Nanobody variants against a Streptomyces acyltransferase

The target is an acyltransferase from Streptomyces: MPSTEAPLRLTVAALMHLTGERQADLAAGLGLNQTQISRKQAGTTAWSLSDVDRLSAHYGIPVGDLLVGVKGAPGVVSCCPRRRFFLERDHER

The starting nanobody, numbered sequentially along its chain, is: QLQLVESGGGLVQAGGSMRLSCAASRNITGYLVGWHRQAPGKQRELVAKILGTSTNYADSVKGRFTISRDNTKNTVYLQMNSLKVEDTAVYYCAARSVLYDEDYWGQGTQVTVSS

The predicted pose of the binder on its target:
Amino acid sequence: MPSTEAPLRLTVAALMHLTGERQADLAAGLGLNQTQISRKQAGTTAWSLSDVDRLSAHYGIPVGDLLVGVKGAPGVVSCCPRRRFFLERDHER
Amino acid sequence: QLQLVESGGGLVQAGGSMRLSCAASRNITGYLVGWHRQAPGKQRELVAKILGTSTNYADSVKGRFTISRDNTKNTVYLQMNSLKVEDTAVYYCAARSVLYDEDYWGQGTQVTVSS
């Protein structure tokens, strides 16, 4: 199986966590259904090149950055460093 | 460095409308941008957030508030309709780089809703 698909699945999972989207929400945004998202994230169906274009349009993230993913960019942290994104301003450590 | 400046706050009667603006000092395409609010004595809470076309709202504001962005102006807006006294708070704009774990916050703008 292509090794580039695992970074993309991880990136999509991280983005859904950050945005608070469930798979059904992402499916609606991509013009797919939840079952298609579930299969792509489980690895039983590949994310197509057209899917990556749709992800890029949906999130406003360039295709190159999506394909490299969270592990490929300098200074990129784990997908979910905090569950309550933007919740605390003065108590960040 | 990314600077965020909120504007548009002030005094408004209940039932009224107000639009907040969050102007960024540079391109914020690819940033997760959110509006938070903090009433006196309460915890800061997320009101709305946007990444690309993906939007998310707190239940208390769904149907009344709309977050939007204008990438040509590096600005994110919060349209607040049907305002209630409980919407009174300092509203903060925040942005996070999804590629780098860096959070940026504005200084906030006061919104006061009078009955």

All structures and binding outcomes here are computed predictions, not laboratory measurements.

The first variant changes the binder's CDR2 with T53R. T53 hydrogen-bonds to target H58 in several ways, including backbone to backbone. The predicted outcome is a gain in binding. R53 keeps the backbone pairing and lies against target A57, so its longer reach may be worth more than threonine's extra hydrogen bonds. This variant becomes the parent, the design on which further changes are made.

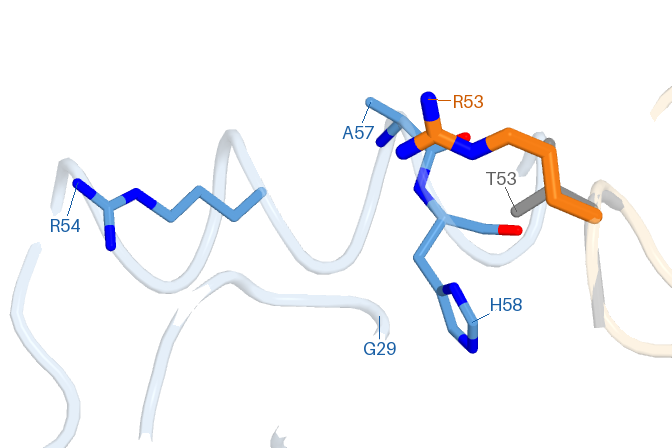
T53R near target A57 and H58, with the old side chain in gray, the new one in orange and target residues in blue. Here and below, any dashes link polar atoms that lie close in one sampled model; the text goes by what most predictions agree on, which may be fewer bonds.

G52Y replaces a binder glycine whose backbone pairs with that of target Y59. The model returns essentially unaltered binding, and the parent stays. Y52 rests on target T19 and E21 in a shifted pose. Binder G30, L32 and K49 lose contacts, while binder R26 and N27 reach target G60 and H58, which perhaps compensates.

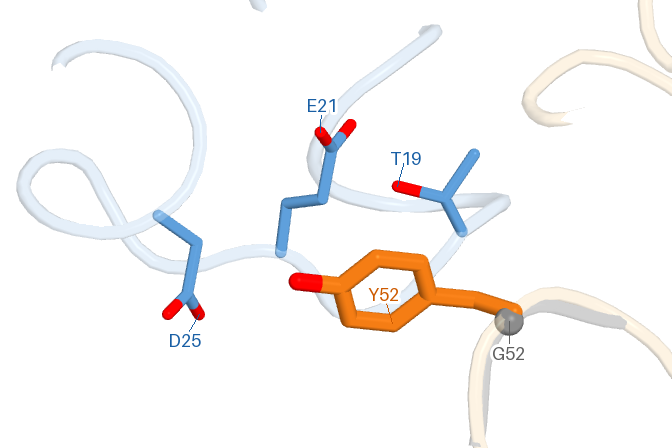
G52Y near target T19 and E21, with the parent overlaid on the new pose.

S54G removes a binder side chain that touches target T19 and E21 and hydrogen-bonds to the latter. Against the parent, it is expected to lose on binding by a wide margin. The model cannot place this variant reliably. Both the missing hydroxyl and a looser loop could contribute.

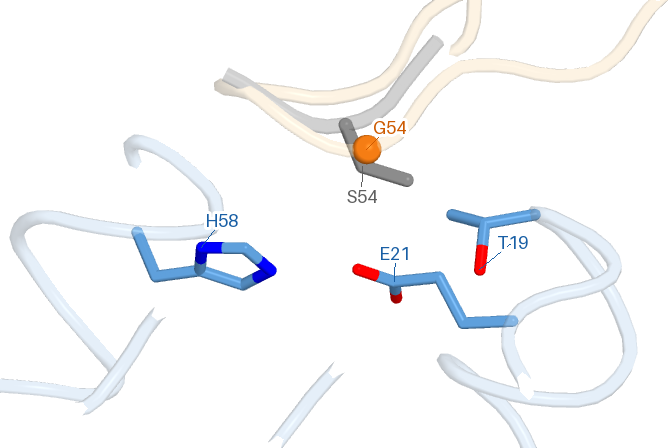
S54G beside target T19, E21 and H58.

R53H exchanges the binder arginine that contacts target A57 and the H58 backbone. The predicted effect on binding is neutral, so arginine stays. H53 keeps the backbone pairing and hydrogen-bonds to the backbone of target A57, apparently an even trade.

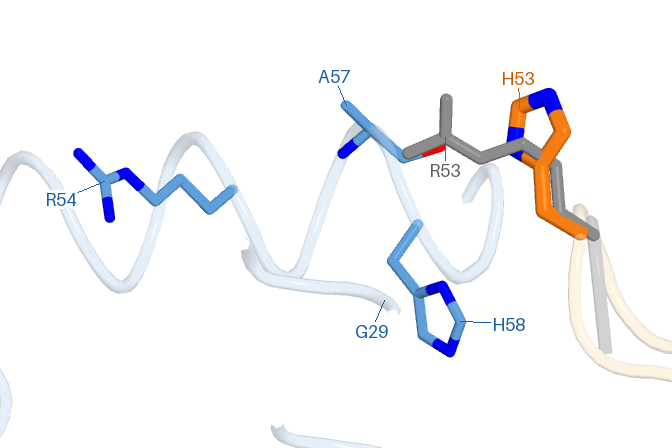
R53H with target R54, A57 and H58.

In CDR3, V98I enlarges a binder valine that sits against target L18. The computed outcome is a loss of binding. I98 meets target I61 and V70 instead, the pose moves, and binder G30 loses its backbone bond to target G60. Even one extra carbon may be hard to fit in the original position.

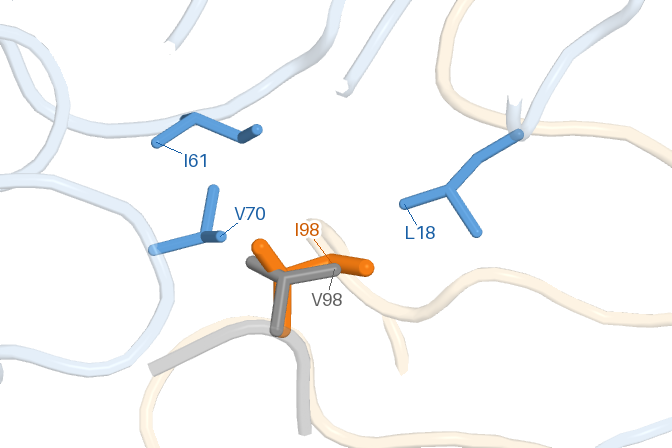
V98I among target L18, I61 and V70.

R53L puts a hydrophobic residue where the binder's arginine meets target A57 and H58. Modelled binding is about the same, and the parent is kept. L53 leans on target H58 and preserves the backbone bond, suggesting that this position does not need a positive charge.

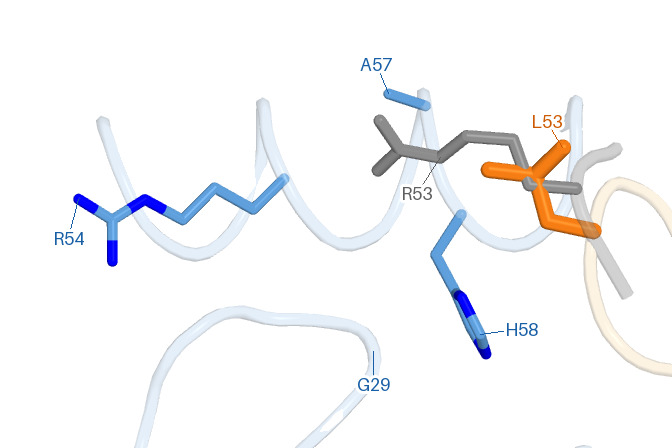
R53L next to target A57 and H58.

K49M alters a binder lysine that lies along target T19 and hydrogen-bonds to the backbone of target L18. Against the parent, this variant is predicted to lose on binding. M49 touches target T19 and F86 but makes no such bond, and binder L32 and R53 lose contact with target L18 and A57, respectively. A similar shape seems insufficient without the hydrogen-bond donor.

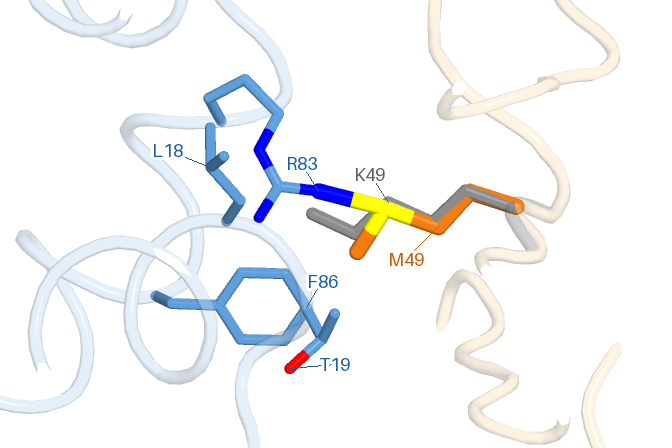
K49M near target L18, T19 and F86, with the parent overlaid on the new pose.

R53G strips the side chain from the binder residue that meets target A57 and pairs with the H58 backbone. The expected effect on binding is strongly negative, and no dependable pose emerges. Since arginine, histidine and leucine all serve here, glycine may leave the loop too flexible to hold the backbone pairing.

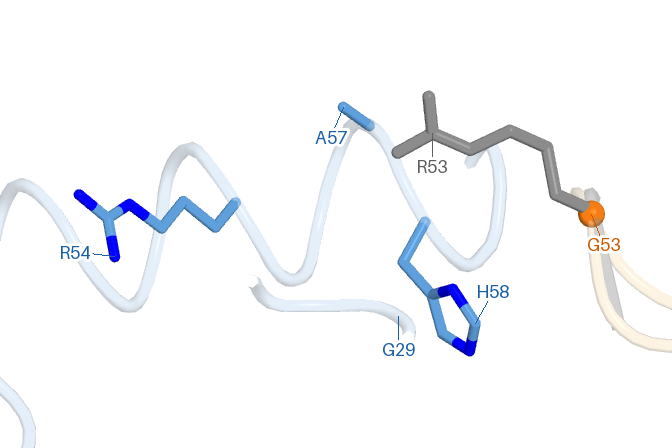
R53G near target A57 and H58, with the variant overlaid on the parent's pose.

D101K reverses the charge of a binder CDR3 residue that has no lasting target contact. The predicted outcome is no real change in binding. K101 reaches target V76 as the pose shifts, but this seems to bring no net benefit, and aspartate stays.

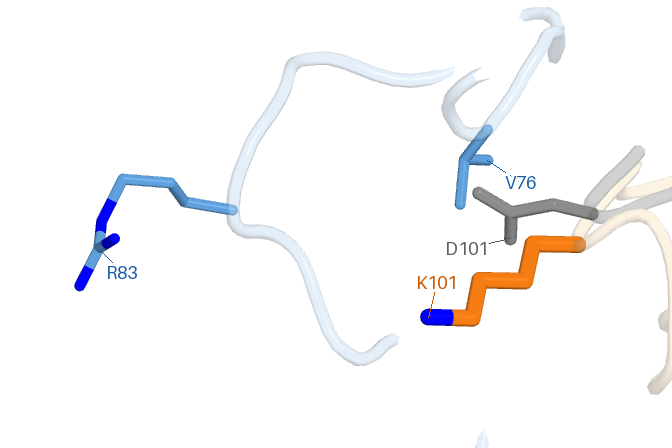
D101K with target V76 and R83.

In CDR1, T29G trims a binder threonine that only grazes target G60. The model predicts impaired binding. G29 grazes the same residue, while binder R53 loses its contact with target A57. The local contacts do not explain the result, though a more mobile loop might.

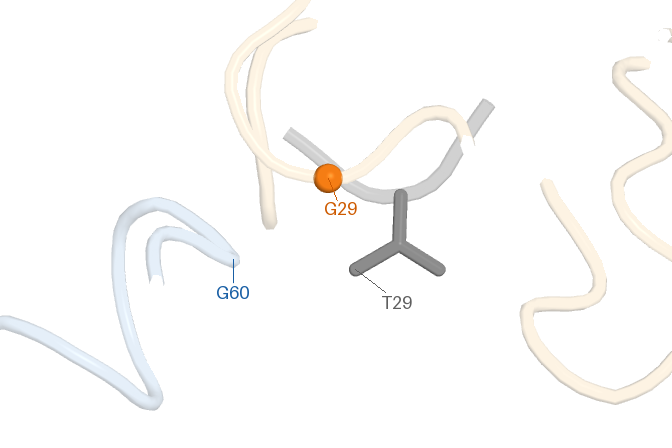
T29G beside target G60.

L32I reshapes a binder side chain that rests on target L18 and F86. Against the parent, it ties on computed binding and is not kept. I32 adds target T19 and F85 to those contacts, but the backbone bond between binder G30 and target G60 goes. The two effects may cancel.

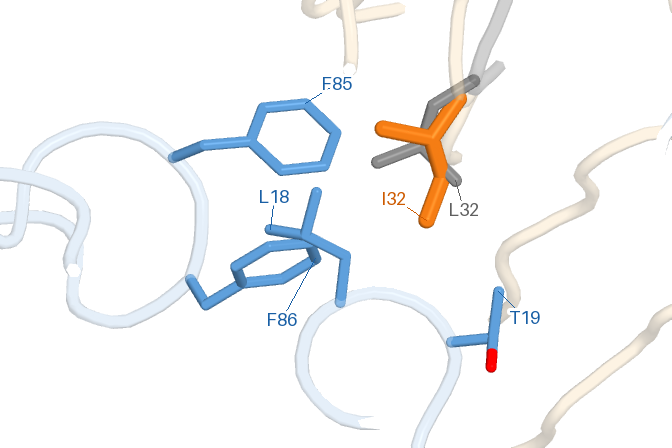
L32I among target L18, T19, F85 and F86.

S54T adds a methyl group to the binder serine that touches target T19 and hydrogen-bonds to target E21. The computed effect on binding is negative. T54 contacts target T19 and H58 but no longer E21, so in this parent the methyl may steer the residue away from a useful partner.

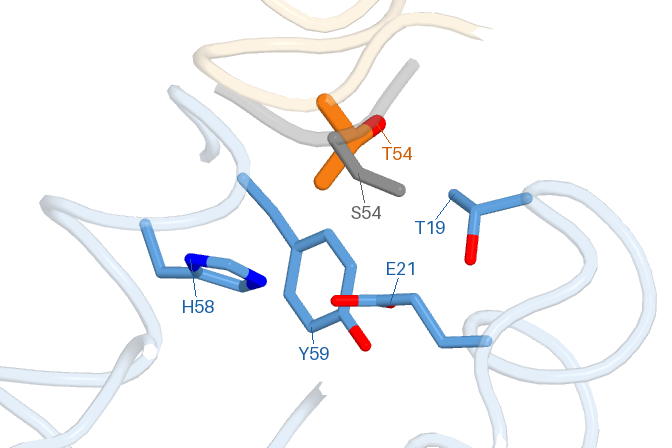
S54T with target T19, E21, H58 and Y59.

K49H replaces the binder lysine that contacts target T19 and bonds to the L18 backbone. The modelled outcome is little change in binding, and lysine stays. In a shifted pose, H49 touches target T19 and hydrogen-bonds to its backbone. Together with K49M, this suggests that a polar link to this stretch of target backbone is what counts.

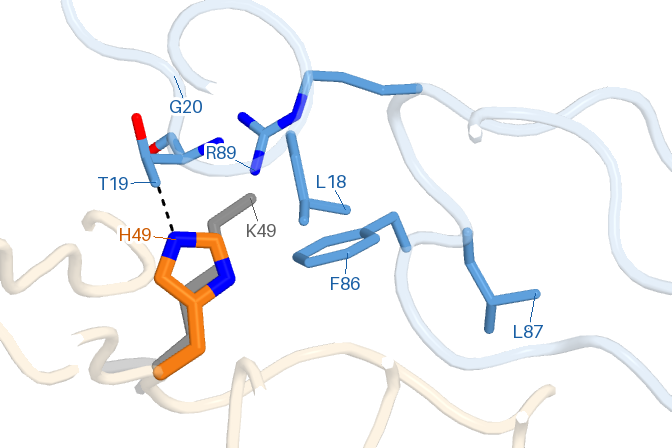
K49H near target L18, T19, G20 and F86.

R96L changes a binder CDR3 arginine lying against target F85 and F86. The model predicts improved binding, making this the new parent. L96 meets target R83 and F86, and the pose adjusts: the binder's V98 backbone bonds to target R83, while binder D101 and D103 reach target C80 and R82. Removing a positive charge near two target arginines plausibly lets the loop settle, and leucine still suits the phenylalanine ring.

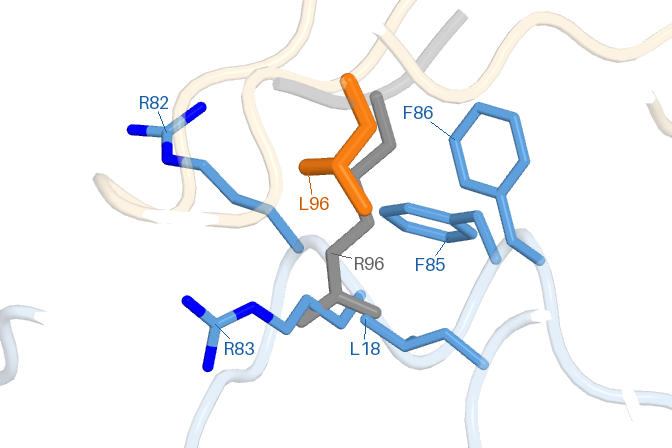
R96L among target R82, R83, F85 and F86.

The next variant combines Y100S and D103I. Binder Y100 rests on target K71, and binder D103 forms a salt bridge with target R82. Against the parent, the pair is expected to win on binding, and both changes are carried forward. S100 has no stable contact, whereas I103 lies against target R82, F85 and F86. Binder K49 also gains target F86, although binder G30, V98 and D101 each give up a contact. Covering the aromatic rings may outweigh the salt bridge, but neither change is tested alone, so neither can take the credit.

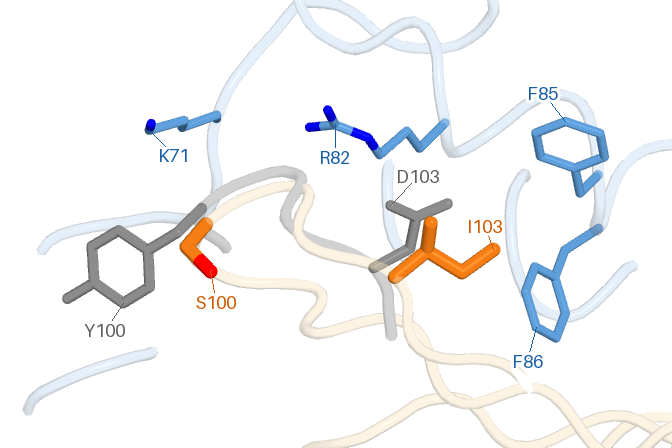
Y100S and D103I with target K71, R82, F85 and F86.

G52V puts a branched side chain on the binder glycine paired with the target Y59 backbone. The predicted effect on binding is sharply negative. V52 touches target T19, the pairing disappears, and the binder shifts, losing contacts from its L32, L46 and K49 to target L18 and F86. Like tyrosine, valine seems not to fit the original pose. This time the replacement contacts, with target Y59 and T11, apparently fail to compensate.

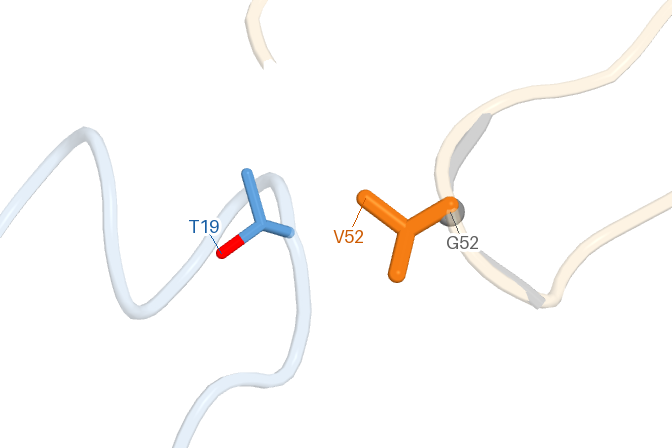
G52V beside target T19, with the parent overlaid on the new pose.

S54T is now made in the current parent, where binder S54 still touches target T19 and bonds to target E21. The expected outcome is no real change in binding, so serine stays. T54 lacks the hydrogen bond but contacts target T19, E21, H58 and Y59. Staying against E21 may be why the same change costs less in this background.

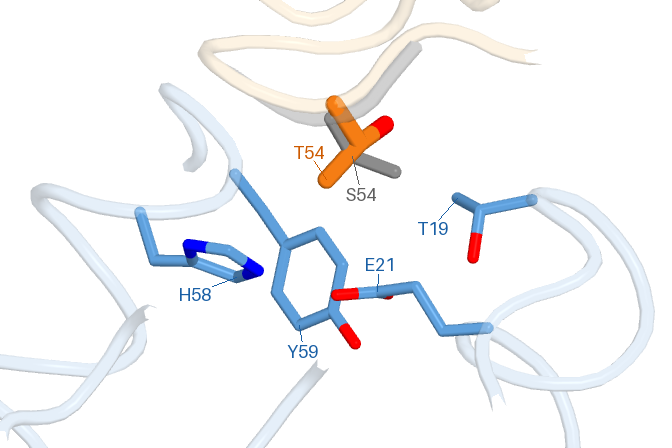
S54T among target T19, E21, H58 and Y59.

S100W places a large ring at a binder position with no persistent target contact. Modelled binding is about level with that of the parent, which is kept. W100 finds no steady partner either, probably explaining the tolerance. Elsewhere, binder G30 and L99 gain contacts with target G60 and V70, while binder S54 loses its bond to target E21.

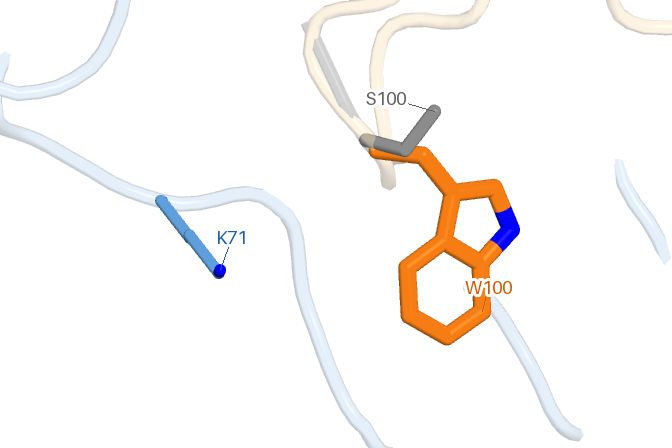
S100W with target K71.

T29W and R53S are made together. Binder T29 only brushes target G60, while binder R53 lies against target A57 and H58 and pairs with the latter's backbone. Against the parent, this variant loses on predicted binding. W29 occupies target T19, E21, H58 and Y59, the surface CDR2 had held, and S53 is left skimming target T19. Binder R26 and N27 gain hydrogen bonds, but binder L32 and K49 lose their hold on target L18. Tryptophan may be displacing CDR2, though the two changes cannot be separated.

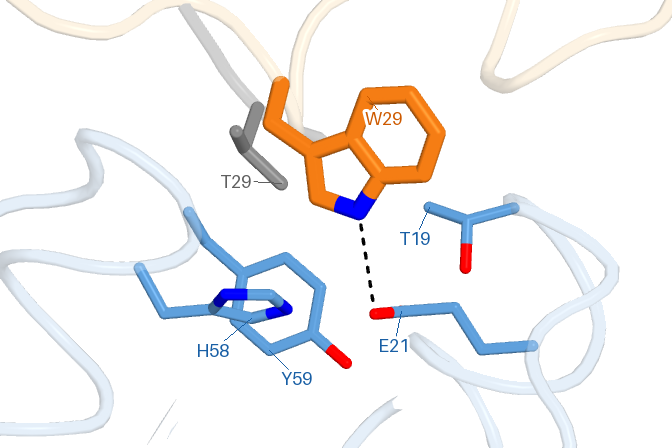
T29W near target T19, E21, H58 and Y59, with the parent overlaid on the new pose.

The best design carries T53R, R96L, Y100S and D103I, and is predicted to bind far better than the start: QLQLVESGGGLVQAGGSMRLSCAASRNITGYLVGWHRQAPGKQRELVAKILGRSTNYADSVKGRFTISRDNTKNTVYLQMNSLKVEDTAVYYCAALSVLSDEIYWGQGTQVTVSS

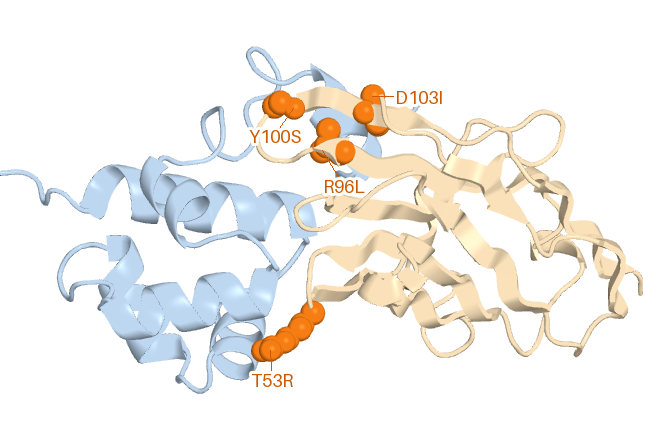
The whole final complex, with the target in pale blue, the binder in pale orange and side chains that differ from the start as orange spheres.

The predictions favor a binder that covers the target's L18, F85 and F86 with largely hydrophobic side chains. Binder L32, L96 and I103 gather around target F86, supported by A94 and the framework's H36 and L46, while binder W105 meets target F85. At binder position 96, close to target R82 and R83, leucine is preferred to arginine. Isoleucine at 103 is supported only in combination with serine at 100. Valine suits position 98, against target L15 and L18, better than isoleucine, whereas position 32 accepts either leucine or isoleucine.

In CDR2, the predictions favor backbone pairing and well-placed polar groups. Binder G52 and R53 pair with the backbone of target Y59 and H58. Glycine is the safest choice at 52, and arginine, histidine or leucine serves at 53. Position 49 does best with a side chain, such as lysine or histidine, that can hydrogen-bond to the target backbone at L18 or T19. Serine is the most dependable residue at 54, facing target E21.

The changes to avoid, by these predictions, are glycine at binder positions 29, 53 or 54, valine at 52, methionine at 49, and T29W combined with R53S. Added bulk at 100 brings no expected benefit, and new contacts are worth little when they cost the binder its existing hold around target L18 and the backbone of H58 and Y59.